User: My target is a polymerase nucleotidyl transferase domain-containing protein from Actinomycetota, possibly just one domain: MSVDFTTVHTQLANLCEKYGIAELDVFGSVARGDDDAESDIDLLYVLKPGNDIGLEFFGFQEELEDLLGRKVDVVSKEGLHWVIRDQVLEDAQVLYAA

My starting nanobody is: EVQLVESGGGVVQPGGSLRLSCAASGSTSSIQYMYWYRQAAGIERELIATIDHRGWALAVDSVKGRFTISRDNSENTMYLQMNSLRAEDTGLYYCAASTFRGGKRNKYWGQGTLVTVSS

This is the structural model for those sequences.
């Protein structure tokens, strides 16, 4: 795995708190360990109750990219399309939980 | 380097519409996000809409349902369709773009285009 989330855990937690994120998971190739250095990092989020991230979503995605040094695609865990939901959730690994 | 040129600003009556354009040139293949900001007199510049390289777009609640951001990748142009304009929408509208390459982000700004909503 070309990404080590343990070295940035505190900064990751701070970003999640800033944007009102209750849970952040990694999934896809990075979570399975079959990514390469050019792979985008796929992340799932759950919002804290009552939070509507709105336009700040892109700000959150930008700050994650700046922290991790790679492009990031952030997707709502609750909004997963049913066709892919089971596979995504099977691969997912929790990075942050409030 | 990325250059951004806005156009489409003008004077319009309340309830009217305008369509702003932002044409990008230069190293456009590395553009990841494009933005619309607005700045009313005496107020800090505020982000109002963002669109990413996939065409996914979001806008602030105050303009949601009235403004639509879109982009035409074949022409490297982003648009802001503004409907149901109100006096409080008056201001300078800035296009911005960010690139993300080699782990580094750079942000580029247009010159701004003025929108005036008055009766």
């Amino acid at each position: 795995m070309s990404v080590d989330f343990t070295t940035v855990h505190t900064q990751l937690a701070n970003l999640c708190e800033k944007y009102g994120i209750a849970e952040l998971d990694v999934f896809g190739s990075v979570a399975r360990g079959d990514d390469d250095a050019e792979s985008d990092i796929d992340l799932l989020y759950v919002l804290k109750p009552g939070n509507d991230i709105g336009l700040e979503f892109f700000g959150f995605q930008e700050e994650l990219e700046d922290l991790l040094g790679r492009k990031v695609d952030v997707v709502s865990k609750e909004g997963l399309h049913w066709v892919i939901r089971d596979q995504v959730l099977e691969d997912a690994q929790v990075l942050y939980a409030a | 380097e990325v250059q951004l040129v806005e156009s489409g600003g003008g004077v319009v009556q309340p309830g009217g519409s305008l369509r702003l354009s932002c044409a990008a040139s230069g190293s456009t293949s590395s553009i990841q996000y494009m933005y619309w900001y607005r700045q009313a007199a005496g107020i800090e510049r505020e982000l109002i809409a963002t669109i990413d390289h996939r065409g996914w777009a979001l806008a602030v609640d105050s303009v949601k349902g009235r403004f639509t951001i879109s982009r035409d990748n074949s022409e490297n142009t982003m648009y802001l369709q503004m409907n149901s304009l109100r006096a409080e929408d008056t201001g300078l509208y800035y296009c911005a773009a960010s690139t993300f390459r080699g782990g580094k982000r750079n942000k580029y700004w247009g010159q701004g285009t003025l929108v005036t909503v008055s009766s």

Where do they meet?

Expert: All structures and outcomes here are computed, with no binding measurements behind them. Numbering is sequential along each chain and follows no antibody scheme.

Binder L47, T50, D52, L58 and V60, from the framework and CDR2, cover a hydrophobic helical patch formed by target L55, F57 and F58. Binder Q32, Y33 and Y35 in CDR1 and R105 in CDR3 meet the polar target residues Q61, E62, E65 and D66. Binder F100 reaches the target's G69–K71 loop. Each candidate is compared with the incumbent, the best design so far.

User: Should I expect T50V to boost binding?

Expert: No, expect little change, so the start remains the incumbent. Threonine rests against target F58, and the similarly sized valine touches target L55 too. The extra hydrophobic contact brings no evident benefit.

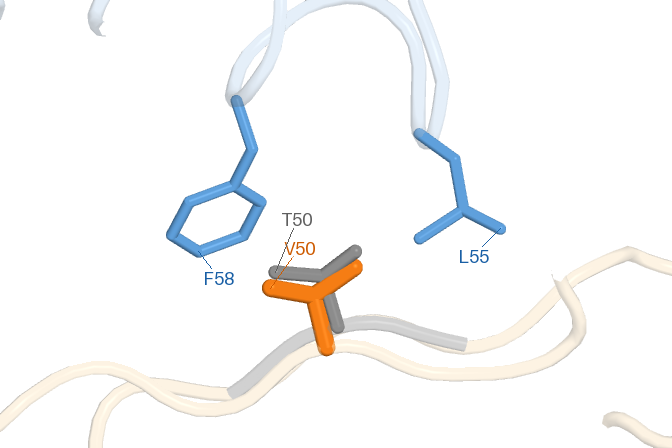
T50V is shown with the old side chain gray, the new one orange, and target L55 and F58 blue. These views use one predicted model apiece and draw its polar contacts as dashes; the text goes by what most predictions agree on, which may be fewer bonds.

User: Does R105T compromise recognition of the target?

Expert: Yes, predicted recognition suffers badly. Arginine forms salt bridges with target E65 and D66 and hydrogen-bonds to the backbone of target E62. With threonine, the nanobody cannot be placed reliably. A short, neutral side chain probably cannot serve this acidic patch.

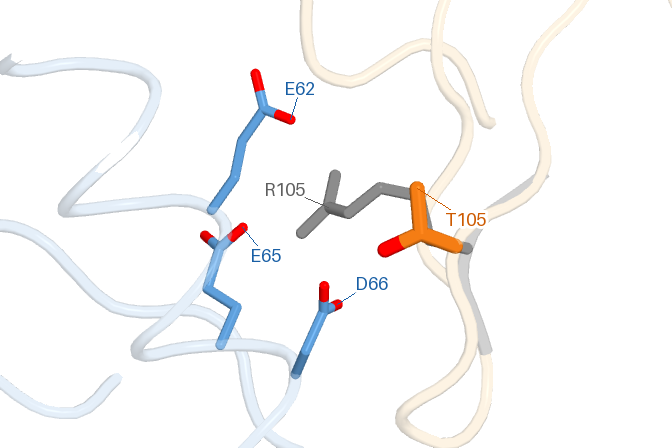
R105T is shown with target E62, E65 and D66.

User: Does D52G leave binding intact?

Expert: No, it severely impairs predicted binding. The aspartate lies against target F58. Glycine removes that side chain and may loosen CDR2, but this candidate's pose is too uncertain to tell.

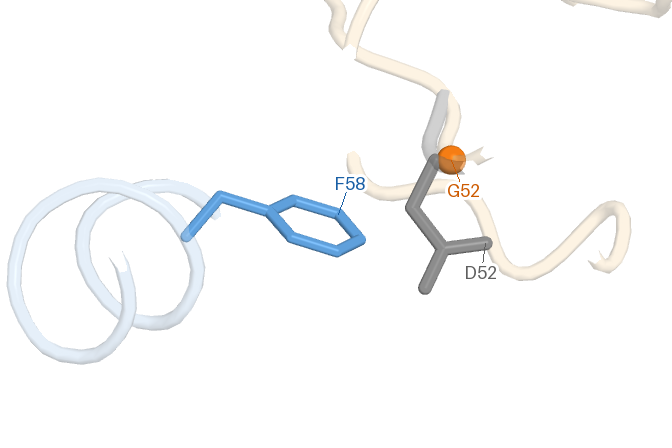
D52G is shown beside target F58.

User: Relative to the incumbent, would A57I be expected to raise or lower binding?

Expert: Lower it, most likely. This CDR2 alanine only grazes target F58. Bulky, branched isoleucine may crowd the loop, though no dependable complex emerges to confirm that.

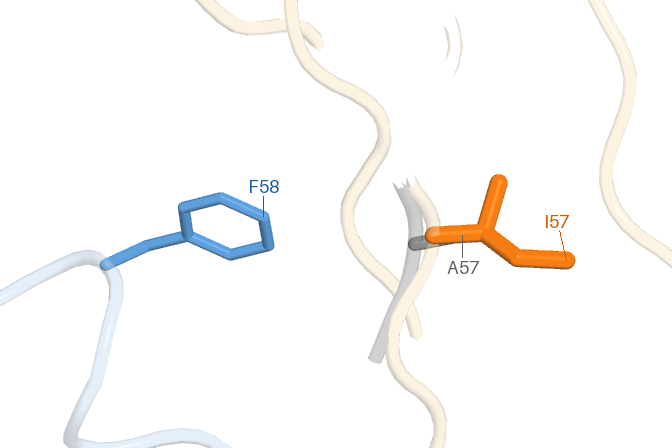
A57I appears beside target F58.

User: Does the D52S candidate lose or gain affinity?

Expert: It loses a great deal of predicted affinity, and its placement is unclear. Serine keeps a small polar group where aspartate meets target F58, so polarity alone seems insufficient.

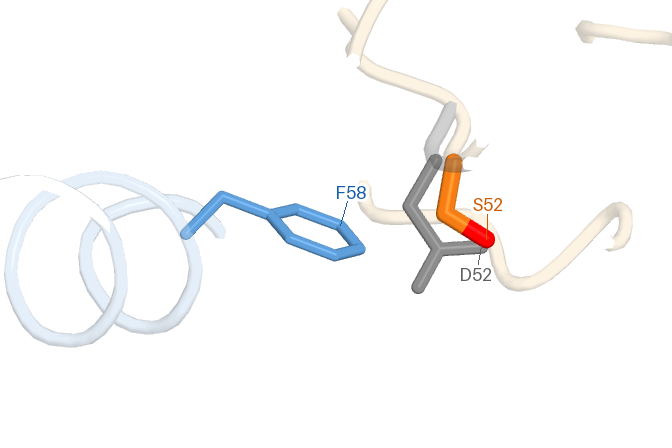
D52S is drawn with target F58.

User: Should I expect F100E to boost binding?

Expert: No, expect a steep decline. The phenylalanine ring lies across target E65, G69, R70 and K71, while glutamate yields no trustworthy arrangement. Losing the ring and bringing negative charge near target E65 could both contribute.

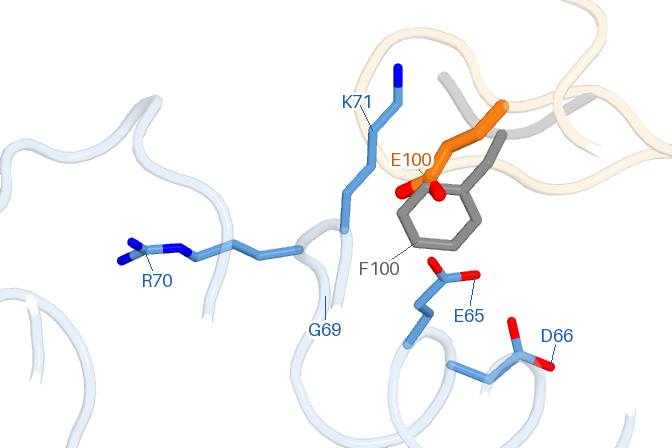
F100E is shown with target E65, D66 and G69–K71.

User: Does F100H compromise recognition?

Expert: Yes, modelled recognition is heavily compromised, and the new contacts are uncertain. Histidine is smaller and more polar than phenylalanine, so its ring may cover the target loop poorly.

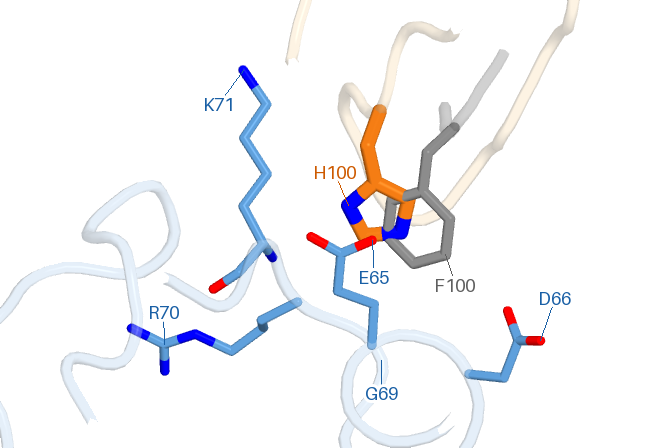
F100H appears with target E65, D66 and G69–K71.

User: Does Y33V/W56Y leave binding intact?

Expert: No, it is expected to impair binding. Binder Y33 contacts target F58 and E62 and hydrogen-bonds to target Q61 and E65, while binder W56 in CDR2 just brushes target F58. Valine cannot supply those hydrogen bonds, but with paired edits and no reliable pose, neither edit can be singled out.

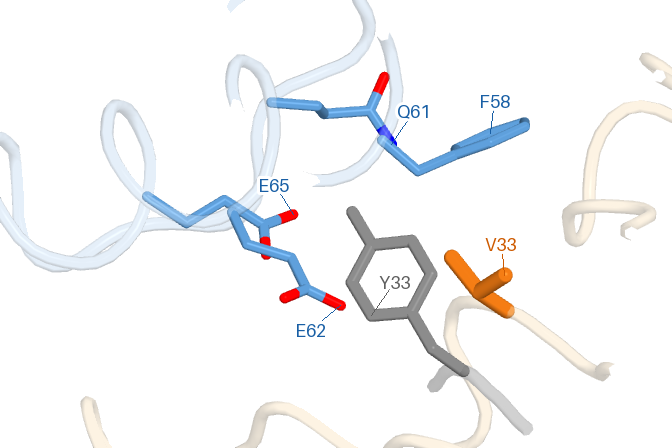
Y33V is shown with target F58, Q61, E62 and E65.

User: Would F100W raise or lower binding?

Expert: Lower it, according to the prediction, though less than glutamate or histidine does. The bound geometry is again unresolved. Tryptophan may preserve some hydrophobic cover on the target loop while fitting less well than phenylalanine.

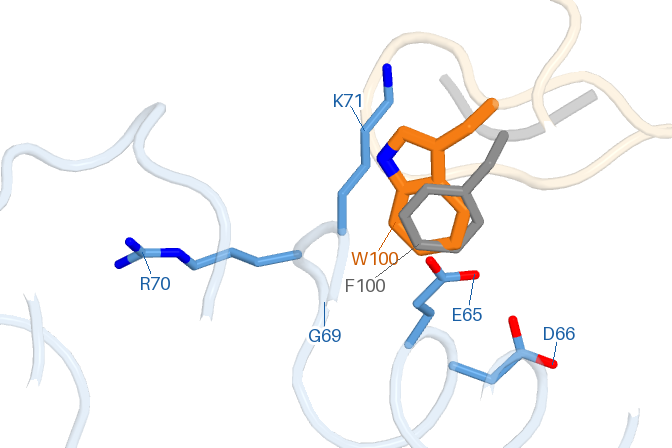
F100W is drawn with target E65, D66 and G69–K71.

User: Does the L58G candidate lose or gain affinity?

Expert: It gains predicted affinity and becomes the incumbent. Leucine sits against target L55, F57 and F58, whereas glycine only skims that patch. However, binder W56 now settles onto target F58, and binder R54 contacts target D73 and hydrogen-bonds to the backbone of target V74. Less bulk or more backbone freedom may let CDR2 reach the target's strand.

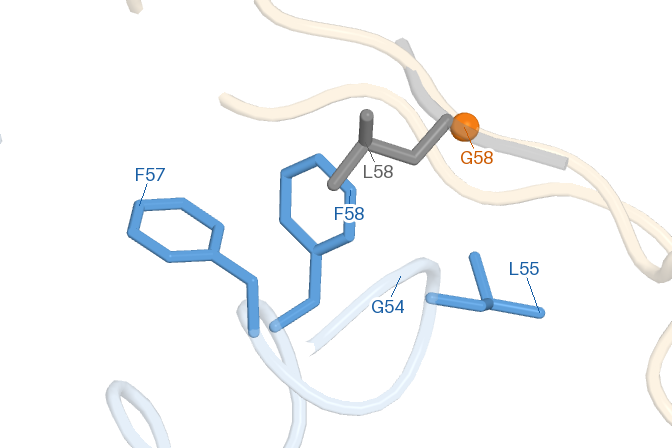
L58G is shown with target G54, L55, F57 and F58.

User: With L58G in place, should I expect Y33T to boost binding?

Expert: No, expect a decline. Threonine hardly reaches target E62 and gives up tyrosine's packing and its hydrogen bonds to target Q61 and E65. Binder Q32 also loses its bond to target E65. A new salt bridge from binder R105 to target E62 apparently cannot compensate.

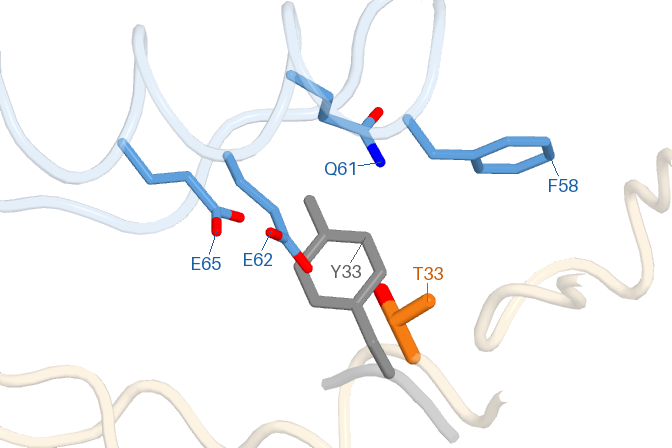
Y33T appears with target F58, Q61, E62 and E65.

User: Does Q32H compromise recognition?

Expert: No, predicted recognition improves, making Q32H/L58G the incumbent. Like glutamine, histidine hydrogen-bonds to target E65 and leans on target E65 and K71. Elsewhere, binder V60 gains contact with target L55, while binder Y33 loses its hold on target E65. These exchanges do not clearly explain the gain.

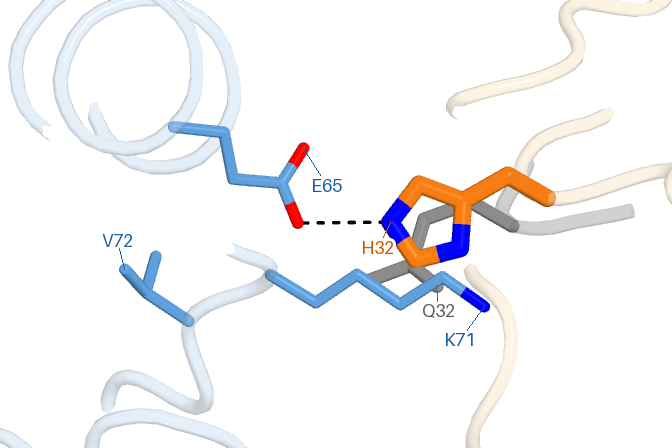
Q32H is shown with target E65, K71 and V72.

User: On this incumbent, does Y33T leave binding intact?

Expert: No, it again impairs modelled binding. Here tyrosine hydrogen-bonds to target Q61 and rests on target E62, which threonine scarcely touches. Binder V60 also leaves target L55. Tyrosine's reach seems to matter in both backgrounds.

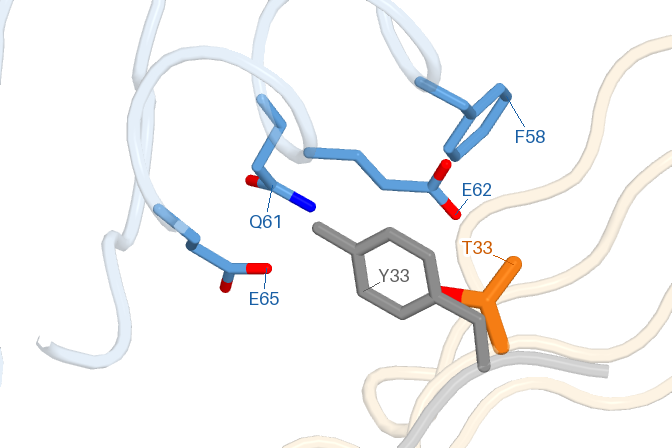
Y33T is drawn with target F58, Q61, E62 and E65.

User: Would A57T/F100L raise or lower binding?

Expert: Neither; predicted binding is about the same, and the incumbent stays. Threonine, like alanine, only grazes target F58. Leucine keeps phenylalanine's contacts with target E65 and K71 but drops target G69 and R70. A nonaromatic hydrophobic residue may suffice, although the edits could be offsetting each other.

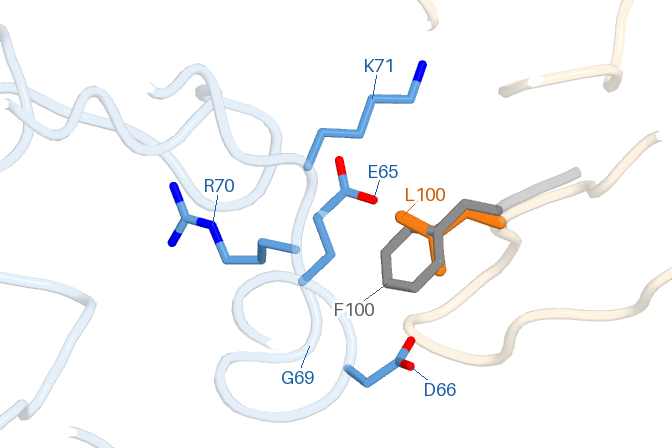
F100L is shown with target E65, D66 and G69–K71.

User: Does the T50D candidate lose or gain affinity?

Expert: It loses computed affinity sharply, with no convincing bound arrangement. Threonine sits against target F58, where burying a charge is probably costly. That fits the earlier tolerance of uncharged valine.

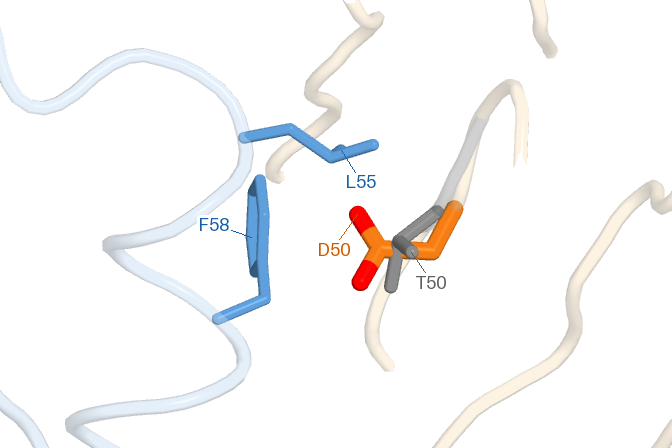
T50D appears with target L55 and F58.

User: Should I expect W56L/A57T to boost binding?

Expert: Yes, a boost is predicted, and both edits join the incumbent. Tryptophan spans target F57, F58 and V75, of which leucine keeps only F58. Threonine remains at the fringe of that same residue. Meanwhile, binder R54 gains a salt bridge with target D73. A small CDR2 adjustment may favor that pairing, but neither edit can take the credit alone.

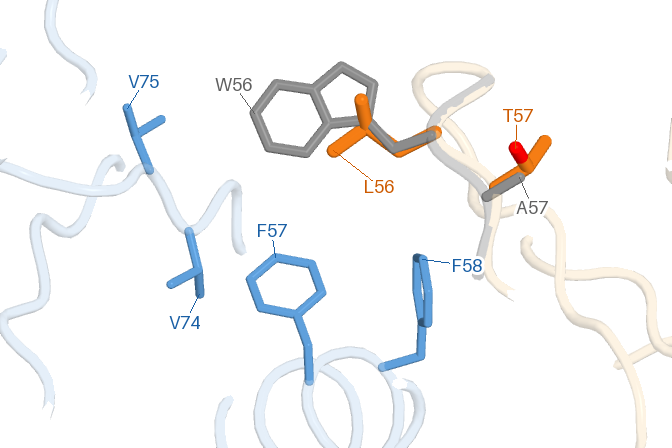
W56L/A57T is shown with target F57, F58, V74 and V75.

User: Does D52N compromise recognition?

Expert: Yes, predicted recognition is severely compromised. In the incumbent, aspartate contacts target F58 and hydrogen-bonds to target Q61; asparagine hardly engages either. Binder H53 loses its hydrogen bond to target D73, and binder R54 loses those to target Q61 and V74, although binder Y33 regains target F58 and E65. Since asparagine is similar in size, and glycine and serine also fare badly, the carboxylate probably organizes this loop.

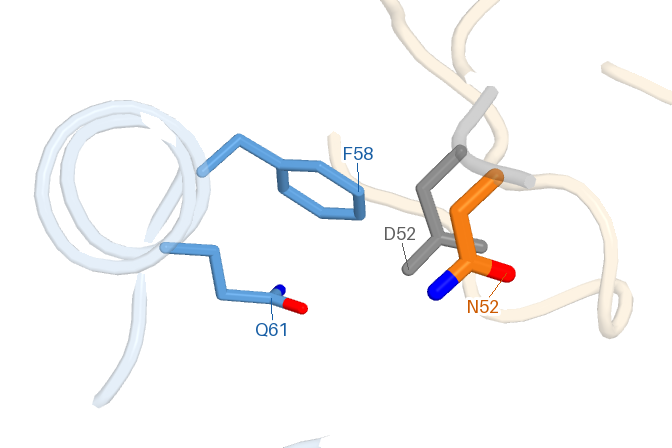
D52N is drawn with target F58 and Q61.

User: Which design is best overall?

Expert: Q32H/W56L/A57T/L58G ranks far above the start, with a moderately confident predicted interface. Its sequence is: EVQLVESGGGVVQPGGSLRLSCAASGSTSSIHYMYWYRQAAGIERELIATIDHRGLTGAVDSVKGRFTISRDNSENTMYLQMNSLRAEDTGLYYCAASTFRGGKRNKYWGQGTLVTVSS

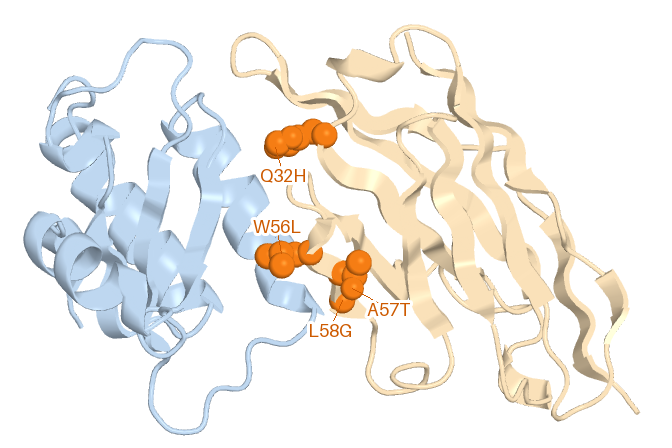
The whole complex shows the target pale blue, the binder pale orange, and side chains differing from the start as orange spheres.

User: What does this target want from a binder?

Expert: Along the target's acidic helix, the predictions favor side chains with reach: a positive R105 and an aromatic, hydrogen-bonding Y33 on the binder, with histidine preferred to glutamine at position 32. Against the neighboring target loop, they favor a moderately sized hydrophobic residue at binder position 100, phenylalanine or possibly leucine.

In CDR2, they favor small, uncharged threonine or valine at 50, aspartate at 52, glycine at 58, and L56 together with T57. This arrangement covers target F58 while binder H53 and R54 engage the target strand around D73.

They disfavor shortening binder Y33 or R105, replacing binder D52, or giving the binder a negative charge at 50, isoleucine at 57, or a polar or oversized side chain at 100.